Biochemist: Which surface of Campylobacter iguaniorum shikimate kinase does this nanobody cover? Both chains are numbered sequentially, without antibody numbering.

Target: MSTQNIVLSGFMGSGKSTIAKALATNLDKFMLDCDYILEGFNAMKAKDMRAKFGDLAFKISQEKMFLFLKNSVKNSVIATGGNMHWLSLNELGVNFYLKTSFETIIDRLSKDKNELEKRPIFQDMQKACKLHVQTQDKFSQMADFTIVTDDKSIELVKDEILNLIKEKL

Starting nanobody: EVQLQASGGGLVQAGGSLRLSCAASRSNIEFYILGWYRQAPGKQRELVASIALLGSTRYPDSVKGRFAISRDNAENTVYLQMNSLKPEDTAVYYCNTEYNDFDEFWGQGTQVTVSS

The predicted pose of the binder on its target:
Amino acid sequence: MSTQNIVLSGFMGSGKSTIAKALATNLDKFMLDCDYILEGFNAMKAKDMRAKFGDLAFKISQEKMFLFLKNSVKNSVIATGGNMHWLSLNELGVNFYLKTSFETIIDRLSKDKNELEKRPIFQDMQKACKLHVQTQDKFSQMADFTIVTDDKSIELVKDEILNLIKEKL
Amino acid sequence: EVQLQASGGGLVQAGGSLRLSCAASRSNIEFYILGWYRQAPGKQRELVASIALLGSTRYPDSVKGRFAISRDNAENTVYLQMNSLKPEDTAVYYCNTEYNDFDEFWGQGTQVTVSS
């Protein structure tokens, strides 16, 4: 039986945590959320970490967490951070890239102001859109599977992933 | 602004090796994610190797095990060691730096040609 992790990647607002929780419950596995791991490690929210100590310190903490997950974590469902595209996420396990259009991401975030407040990049939509464009190829290059999430329910996305897991694991 | 100068390209027989260098000026590379990219005629530029702040590396399958990225912070230089070269590795190779979404800098390219 495989002890590989199931890894979800994608831009901020792509639904990684929600899908990861649903998958973990279905597969009877622990779910690990990279944003919460970093929050615990840094003792503060991501936006506060970046505001107080800068992007470099935040990226260093992300890489420390990545190395821990790569070397020590098995048999789990991992929801990666939305700006972890610069790490080799397919080394953590079987990587499902949740591909979501920028329009869909903005629509989802606009309906939840708490999610919008977590992510300072969305204070400048031109920069956010540029980042989304810049990172798509990086996420895609690391993907074992790409799942388009636009116009799909959470349940449909979960079921597509579960079918691929059955066929390939 | 970081200025990057890539060098070390050339013509090599299949199975051979080359080492590319990229020297940076006006900034210390230790604070950057460093990468090598390549572009073959008629193809899009693709990542070949990157090295992150604590040394984690990233390679596409096409070069994994054959290419090795490294950095020398004291010399302010990033390297790409290319072994077991194949004709499909023929491309212009570029180095870059990434700090955040707004500080991505690219060097001029160096031609690598692998003859069969």

Structural biologist: It covers the target's helical stretch from L56 to L67, the loop around W86, and a helical patch including K138 and M142. All structures and effects on binding here are computed, not measured.

Biochemist: What happens to predicted binding with I33V, N100D and D103E? Binder I33 rests on target W86, N100 grazes target D55, and D103 has no stable partner.

Structural biologist: It is predicted to weaken. V33 still meets W86, while D100 and E103 make no lasting contact. The contacts don't clearly explain the loss.

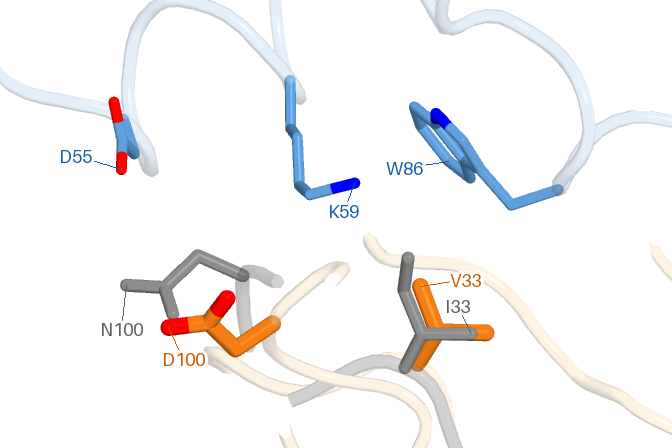
I33V and N100D near target D55, K59 and W86, with old side chains gray, new ones orange and target residues blue. Here and below, any dashes link polar atoms that lie close in one sampled model; some don't hold up in repeat predictions, and the text doesn't count them.

Biochemist: How would you describe the impact of A52Y with L54D? A52 touches target W86, and L54 lies against target I60, E63, K64 and L67.

Structural biologist: Strongly negative, the prediction says, with no reliable placement. Tyrosine may be too bulky, and aspartate may lose nonpolar packing while repelling E63.

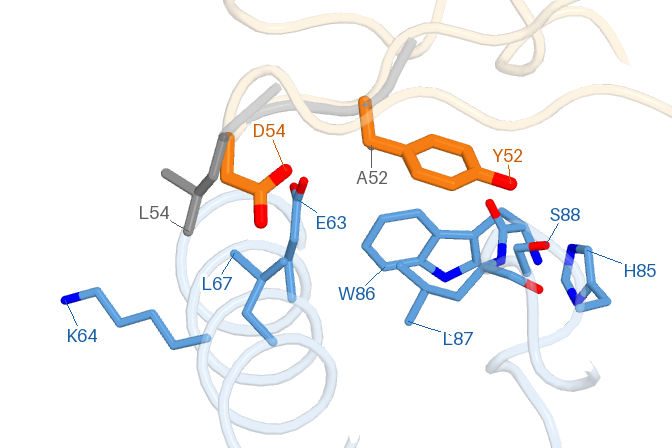
L54D and A52Y overlaid on the earlier pose, near target E63, L67 and W86.

Biochemist: Is a design with L54M and R58L predicted to bind weaker or stronger? L54 lines that helix, while R58 hydrogen-bonds to the target backbone at H85 and K138.

Structural biologist: Weaker, by prediction, and its position is uncertain. Leucine cannot make arginine's side-chain hydrogen bonds, though either substitution could be responsible.

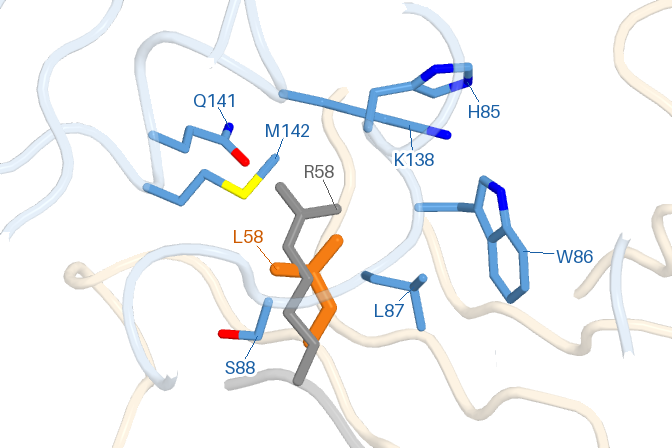
R58L near target H85, S88, K138 and M142.

Biochemist: True or false: A52G, Y99G and F102N weaken predicted binding. The old residues touch target W86, L56 and K127, respectively.

Structural biologist: False, predicted binding strengthens, making this the running best. N102 hydrogen-bonds to target K59, touches L131 and makes a backbone hydrogen bond with Q134. Both glycines make only glancing contact, and binder I33 gains target K59. Smaller side chains may let the loops settle differently.

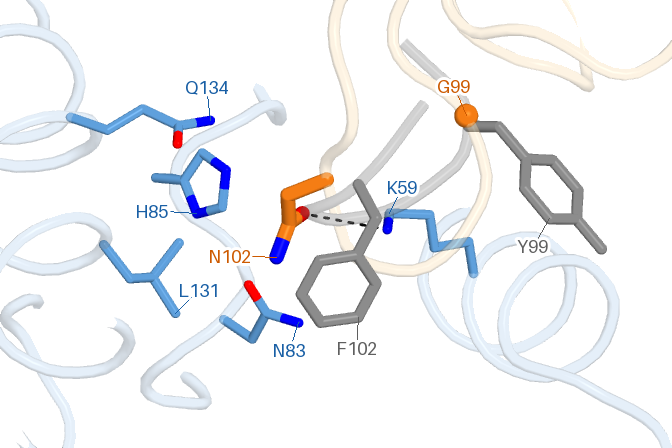
F102N and Y99G near target K59, L131 and Q134, with the old binder overlaid on the new pose.

Biochemist: What happens with F31N, R58M and G99D? F31 brushes target L56, R58 bonds to the target backbone, and G99 skims target D55 and K59.

Structural biologist: Computed binding gets much weaker, with no dependable pose. Losing arginine's hydrogen bonds and placing an acid near target D55 could both hurt.

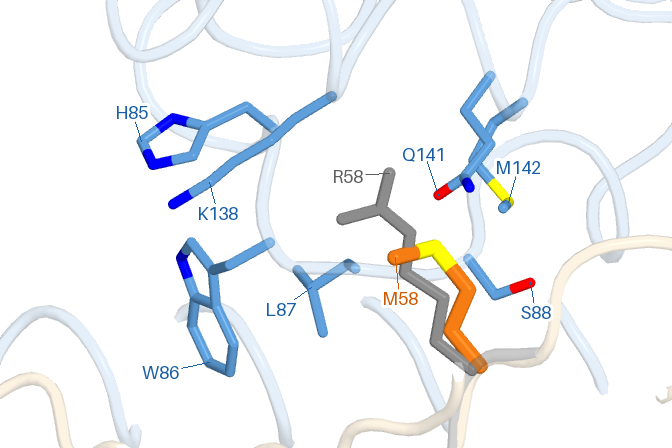
R58M overlaid on the earlier pose, near target H85, K138 and M142.

Biochemist: What is the impact of S56Y with E98D? S56 hydrogen-bonds to target E63, and E98 forms a salt bridge with target K138.

Structural biologist: Very negative, as modelled, and no clear arrangement emerges. Tyrosine probably cannot reproduce serine's short bond, and aspartate may fall short of K138.

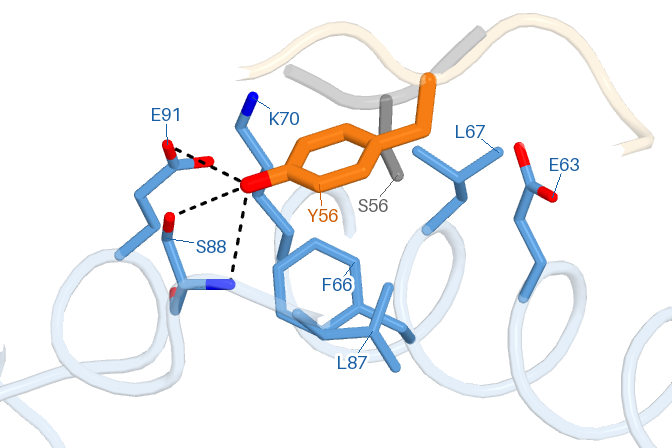
S56Y near target E63, F66 and E91.

Biochemist: Is G55D with N100A predicted to bind weaker or stronger than the running best? Binder G55 makes a backbone hydrogen bond to target E63, and N100 bonds to target L56's backbone.

Structural biologist: Stronger, by prediction, so both carry forward. A100 nestles against L56, while the binder's new D55 hardly meets E63. A small nonpolar group plausibly suits that leucine, but neither substitution is tested alone.

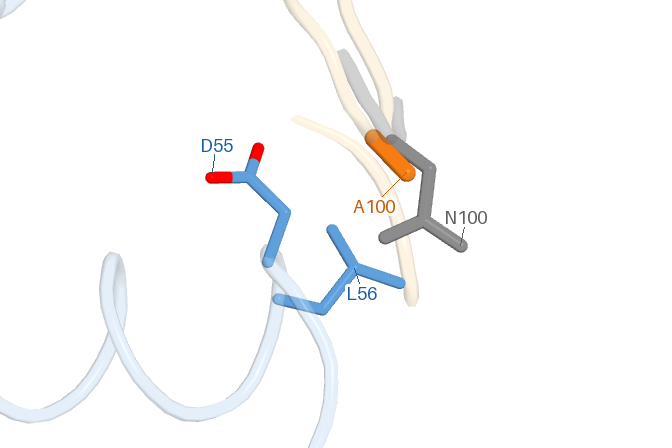
N100A beside target D55 and L56.

Biochemist: True or false: I33V, G99Y and A100S weaken computed binding. I33 contacts target K59 and W86, G99 grazes target D55, L56 and K59, and A100 meets L56.

Structural biologist: True, the expected loss is large, and the placement is unresolved. Tyrosine may crowd the loop, while valine and serine offer less nonpolar surface.

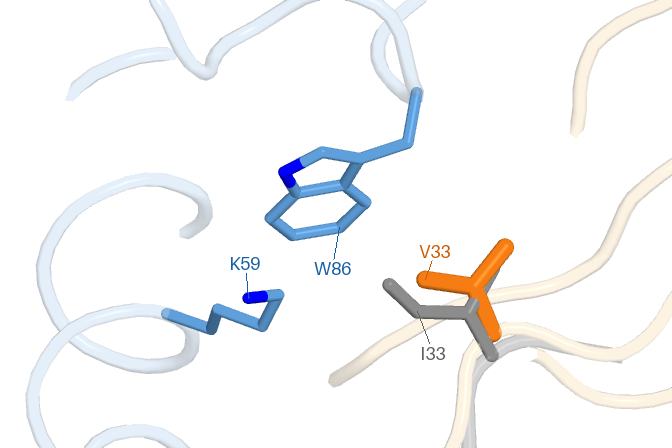
I33V overlaid on the earlier pose, near target K59 and W86.

Biochemist: What happens with S50A and G52R? Both old residues lightly touch target W86.

Structural biologist: Predicted binding falls sharply, without a trustworthy pose. As with tyrosine earlier, position 52 may lack room for a large side chain.

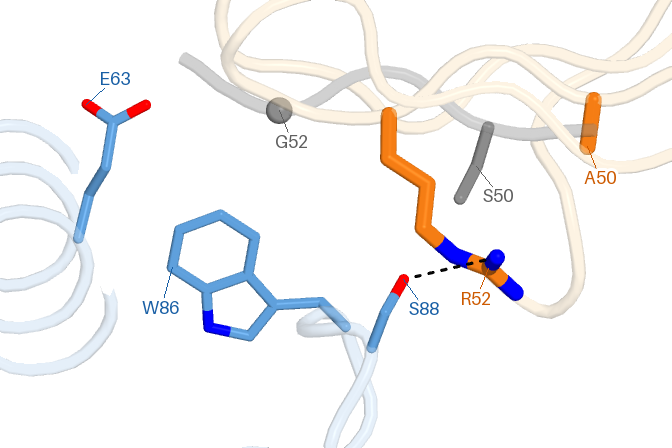
G52R and S50A near target E63, W86 and S88.

Biochemist: How would you describe L53T, L54A and E104S? The leucines cover the target helix between K59 and L67, and E104 touches target Q134 and pairs with K138.

Structural biologist: Strongly negative in the prediction. The new contacts are uncertain, but stripping away both helix packing and a salt bridge is a likely cause.

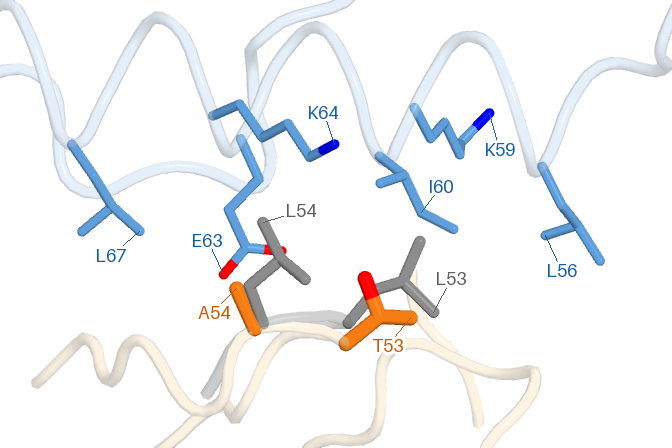
L53T and L54A overlaid on the earlier pose, near target K59, I60, E63 and L67.

Biochemist: Is predicted binding weaker or stronger with I33V, D55G and N102F? I33 touches target K59 and W86, binder D55 grazes target E63, and N102 now hydrogen-bonds to target N83.

Structural biologist: Much weaker, as computed. V33 keeps only W86, G55 regains its backbone bond to E63, and F102 lies against target N83, H85 and L131. Losing the N83 hydrogen bond and K59 packing may outweigh the gains, which include a salt bridge from binder D101 to target K127.

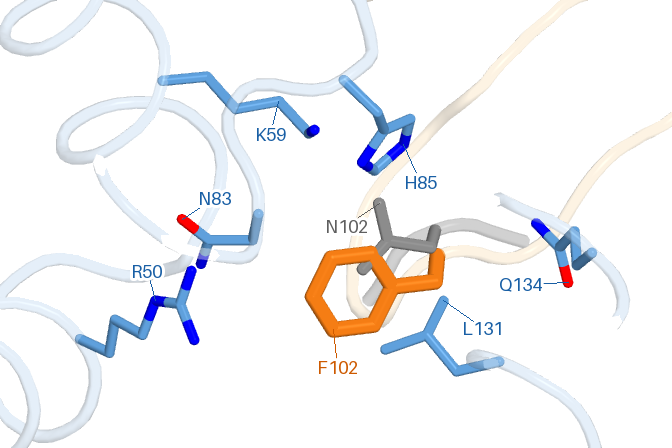
N102F near target N83, H85, L131 and Q134.

Biochemist: True or false: L34P with Y59R weakens modelled binding. L34 has no persistent target contact, and binder Y59 only skims target M142.

Structural biologist: False, predicted binding improves, and this becomes the running best. P34 and R59 are just as peripheral, but binder R58 gains target L87, E98 gains target H85, and A100 gains target D55. The effect may be indirect, through loop shape.

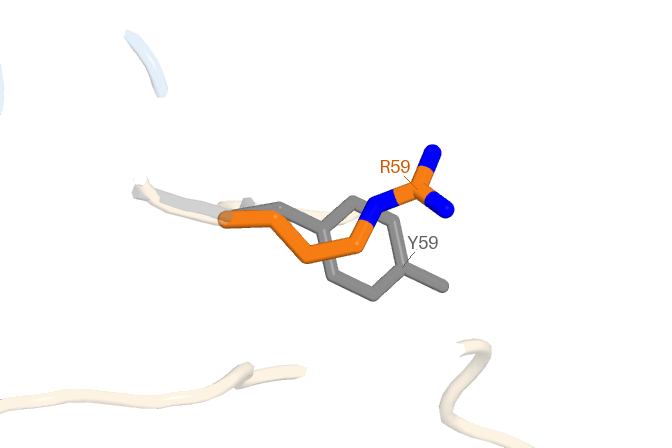
Y59R, with no target residue close enough to draw.

Biochemist: What happens with S56Y and R58M? S56 bonds to target E63, while R58 bonds to target H85's backbone and contacts W86, L87, S88 and M142.

Structural biologist: Modelled binding gets weaker. Y56 trades E63 for a hydrogen bond to target E91 and packing around F66, while M58 keeps only L87 and S88. The new contacts apparently don't repay the lost hydrogen bonds.

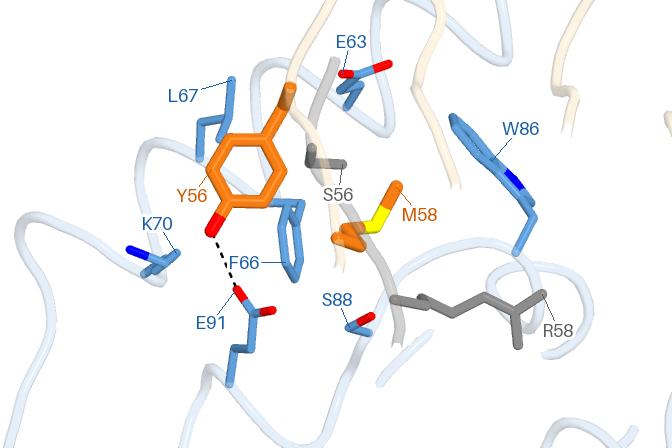
S56Y and R58M near target E63, F66, S88 and E91.

Biochemist: What is the impact of L53I with L54M? L53 touches target L56, K59 and I60, and L54 touches target I60, E63, K64 and L67.

Structural biologist: Negative, by prediction. I53 keeps the same partners, but M54 loses I60, and binder F31 and A100 lose target L56 as binder Y32 gains it. Shape seems to matter beyond hydrophobicity.

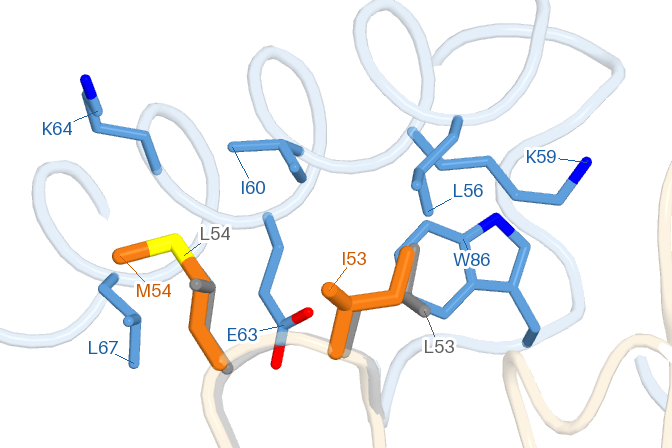
L53I and L54M near target L56, I60, E63 and L67.

Biochemist: Is a design with F31V, G52R and E104L expected to bind weaker or stronger? F31 rests on target L56, G52 brushes target E63 and W86, and E104 pairs with target K138.

Structural biologist: Far weaker is the prediction, with no settled pose. Arginine may again crowd position 52, and leucine cannot form the salt bridge.

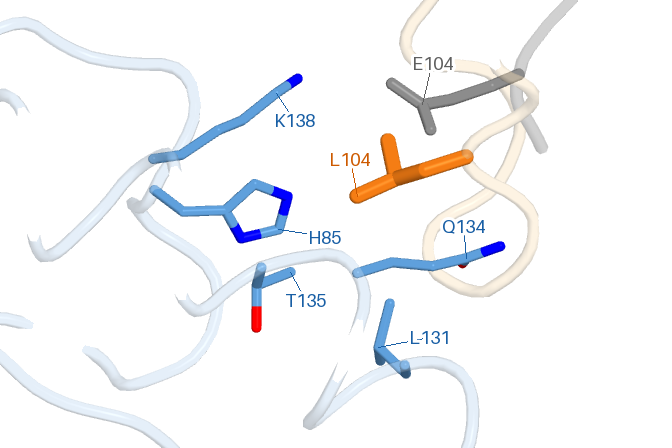
E104L near target Q134 and K138.

Biochemist: True or false: A100S, N102F and E104Q weaken predicted binding. A100 touches target D55 and L56, N102 bonds to target N83 and Q134, and E104 pairs with target K138.

Structural biologist: True, and the predicted drop is large. S100 and Q104 barely reach the target, and F102 contacts target N83, H85 and L131 without either hydrogen bond. Packing probably cannot replace those polar interactions.

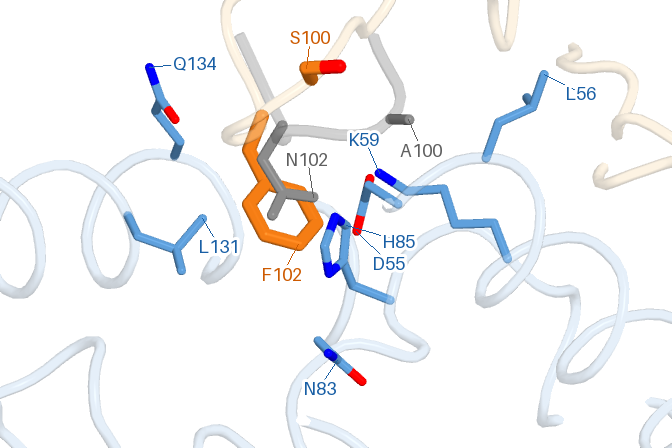
N102F and A100S near target D55, L56, N83 and Q134.

Biochemist: Which design is best overall?

Structural biologist: The one carrying L34P, A52G, G55D, Y59R, Y99G, N100A and F102N. It is predicted to bind far better than the start, with a confidently modelled interface.

Final nanobody: EVQLQASGGGLVQAGGSLRLSCAASRSNIEFYIPGWYRQAPGKQRELVASIGLLDSTRRPDSVKGRFAISRDNAENTVYLQMNSLKPEDTAVYYCNTEGADNDEFWGQGTQVTVSS

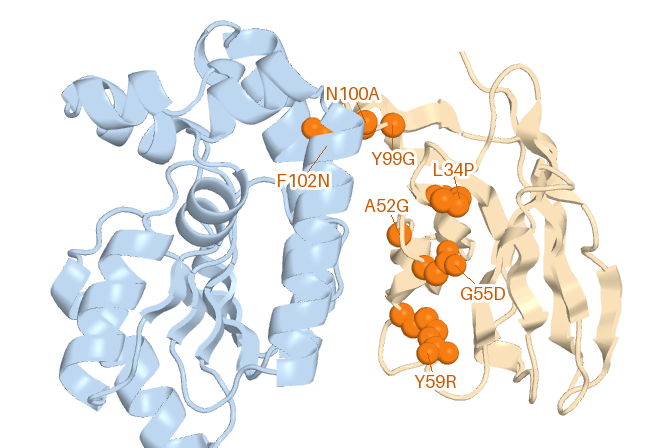
The final complex, with the target pale blue, the binder pale orange and side chains that differ from the start as orange spheres.

Biochemist: So what does this target want from a binder?

Structural biologist: The predictions favor leucines at binder positions 53 and 54 against the helix around target I60, with their backbones and a small serine at 56 hydrogen-bonding to target E63. Binder I33 and R58 hold the target's W86 loop, the arginine adding a bond to its backbone. Nonpolar binder F31 and A100 cover target L56. On the polar side, they favor asparagine at 102 for target N83 and Q134, and glutamates at 98 and 104 for target K138.

They also favor keeping binder positions 52 and 99 small. Designs fare worse when they add bulk at 52 or 56, reshape the leucine pair, make 58 nonpolar, restore phenylalanine at 102 or remove the charge at 104. Because the substitutions come in groups, each preference remains an inference.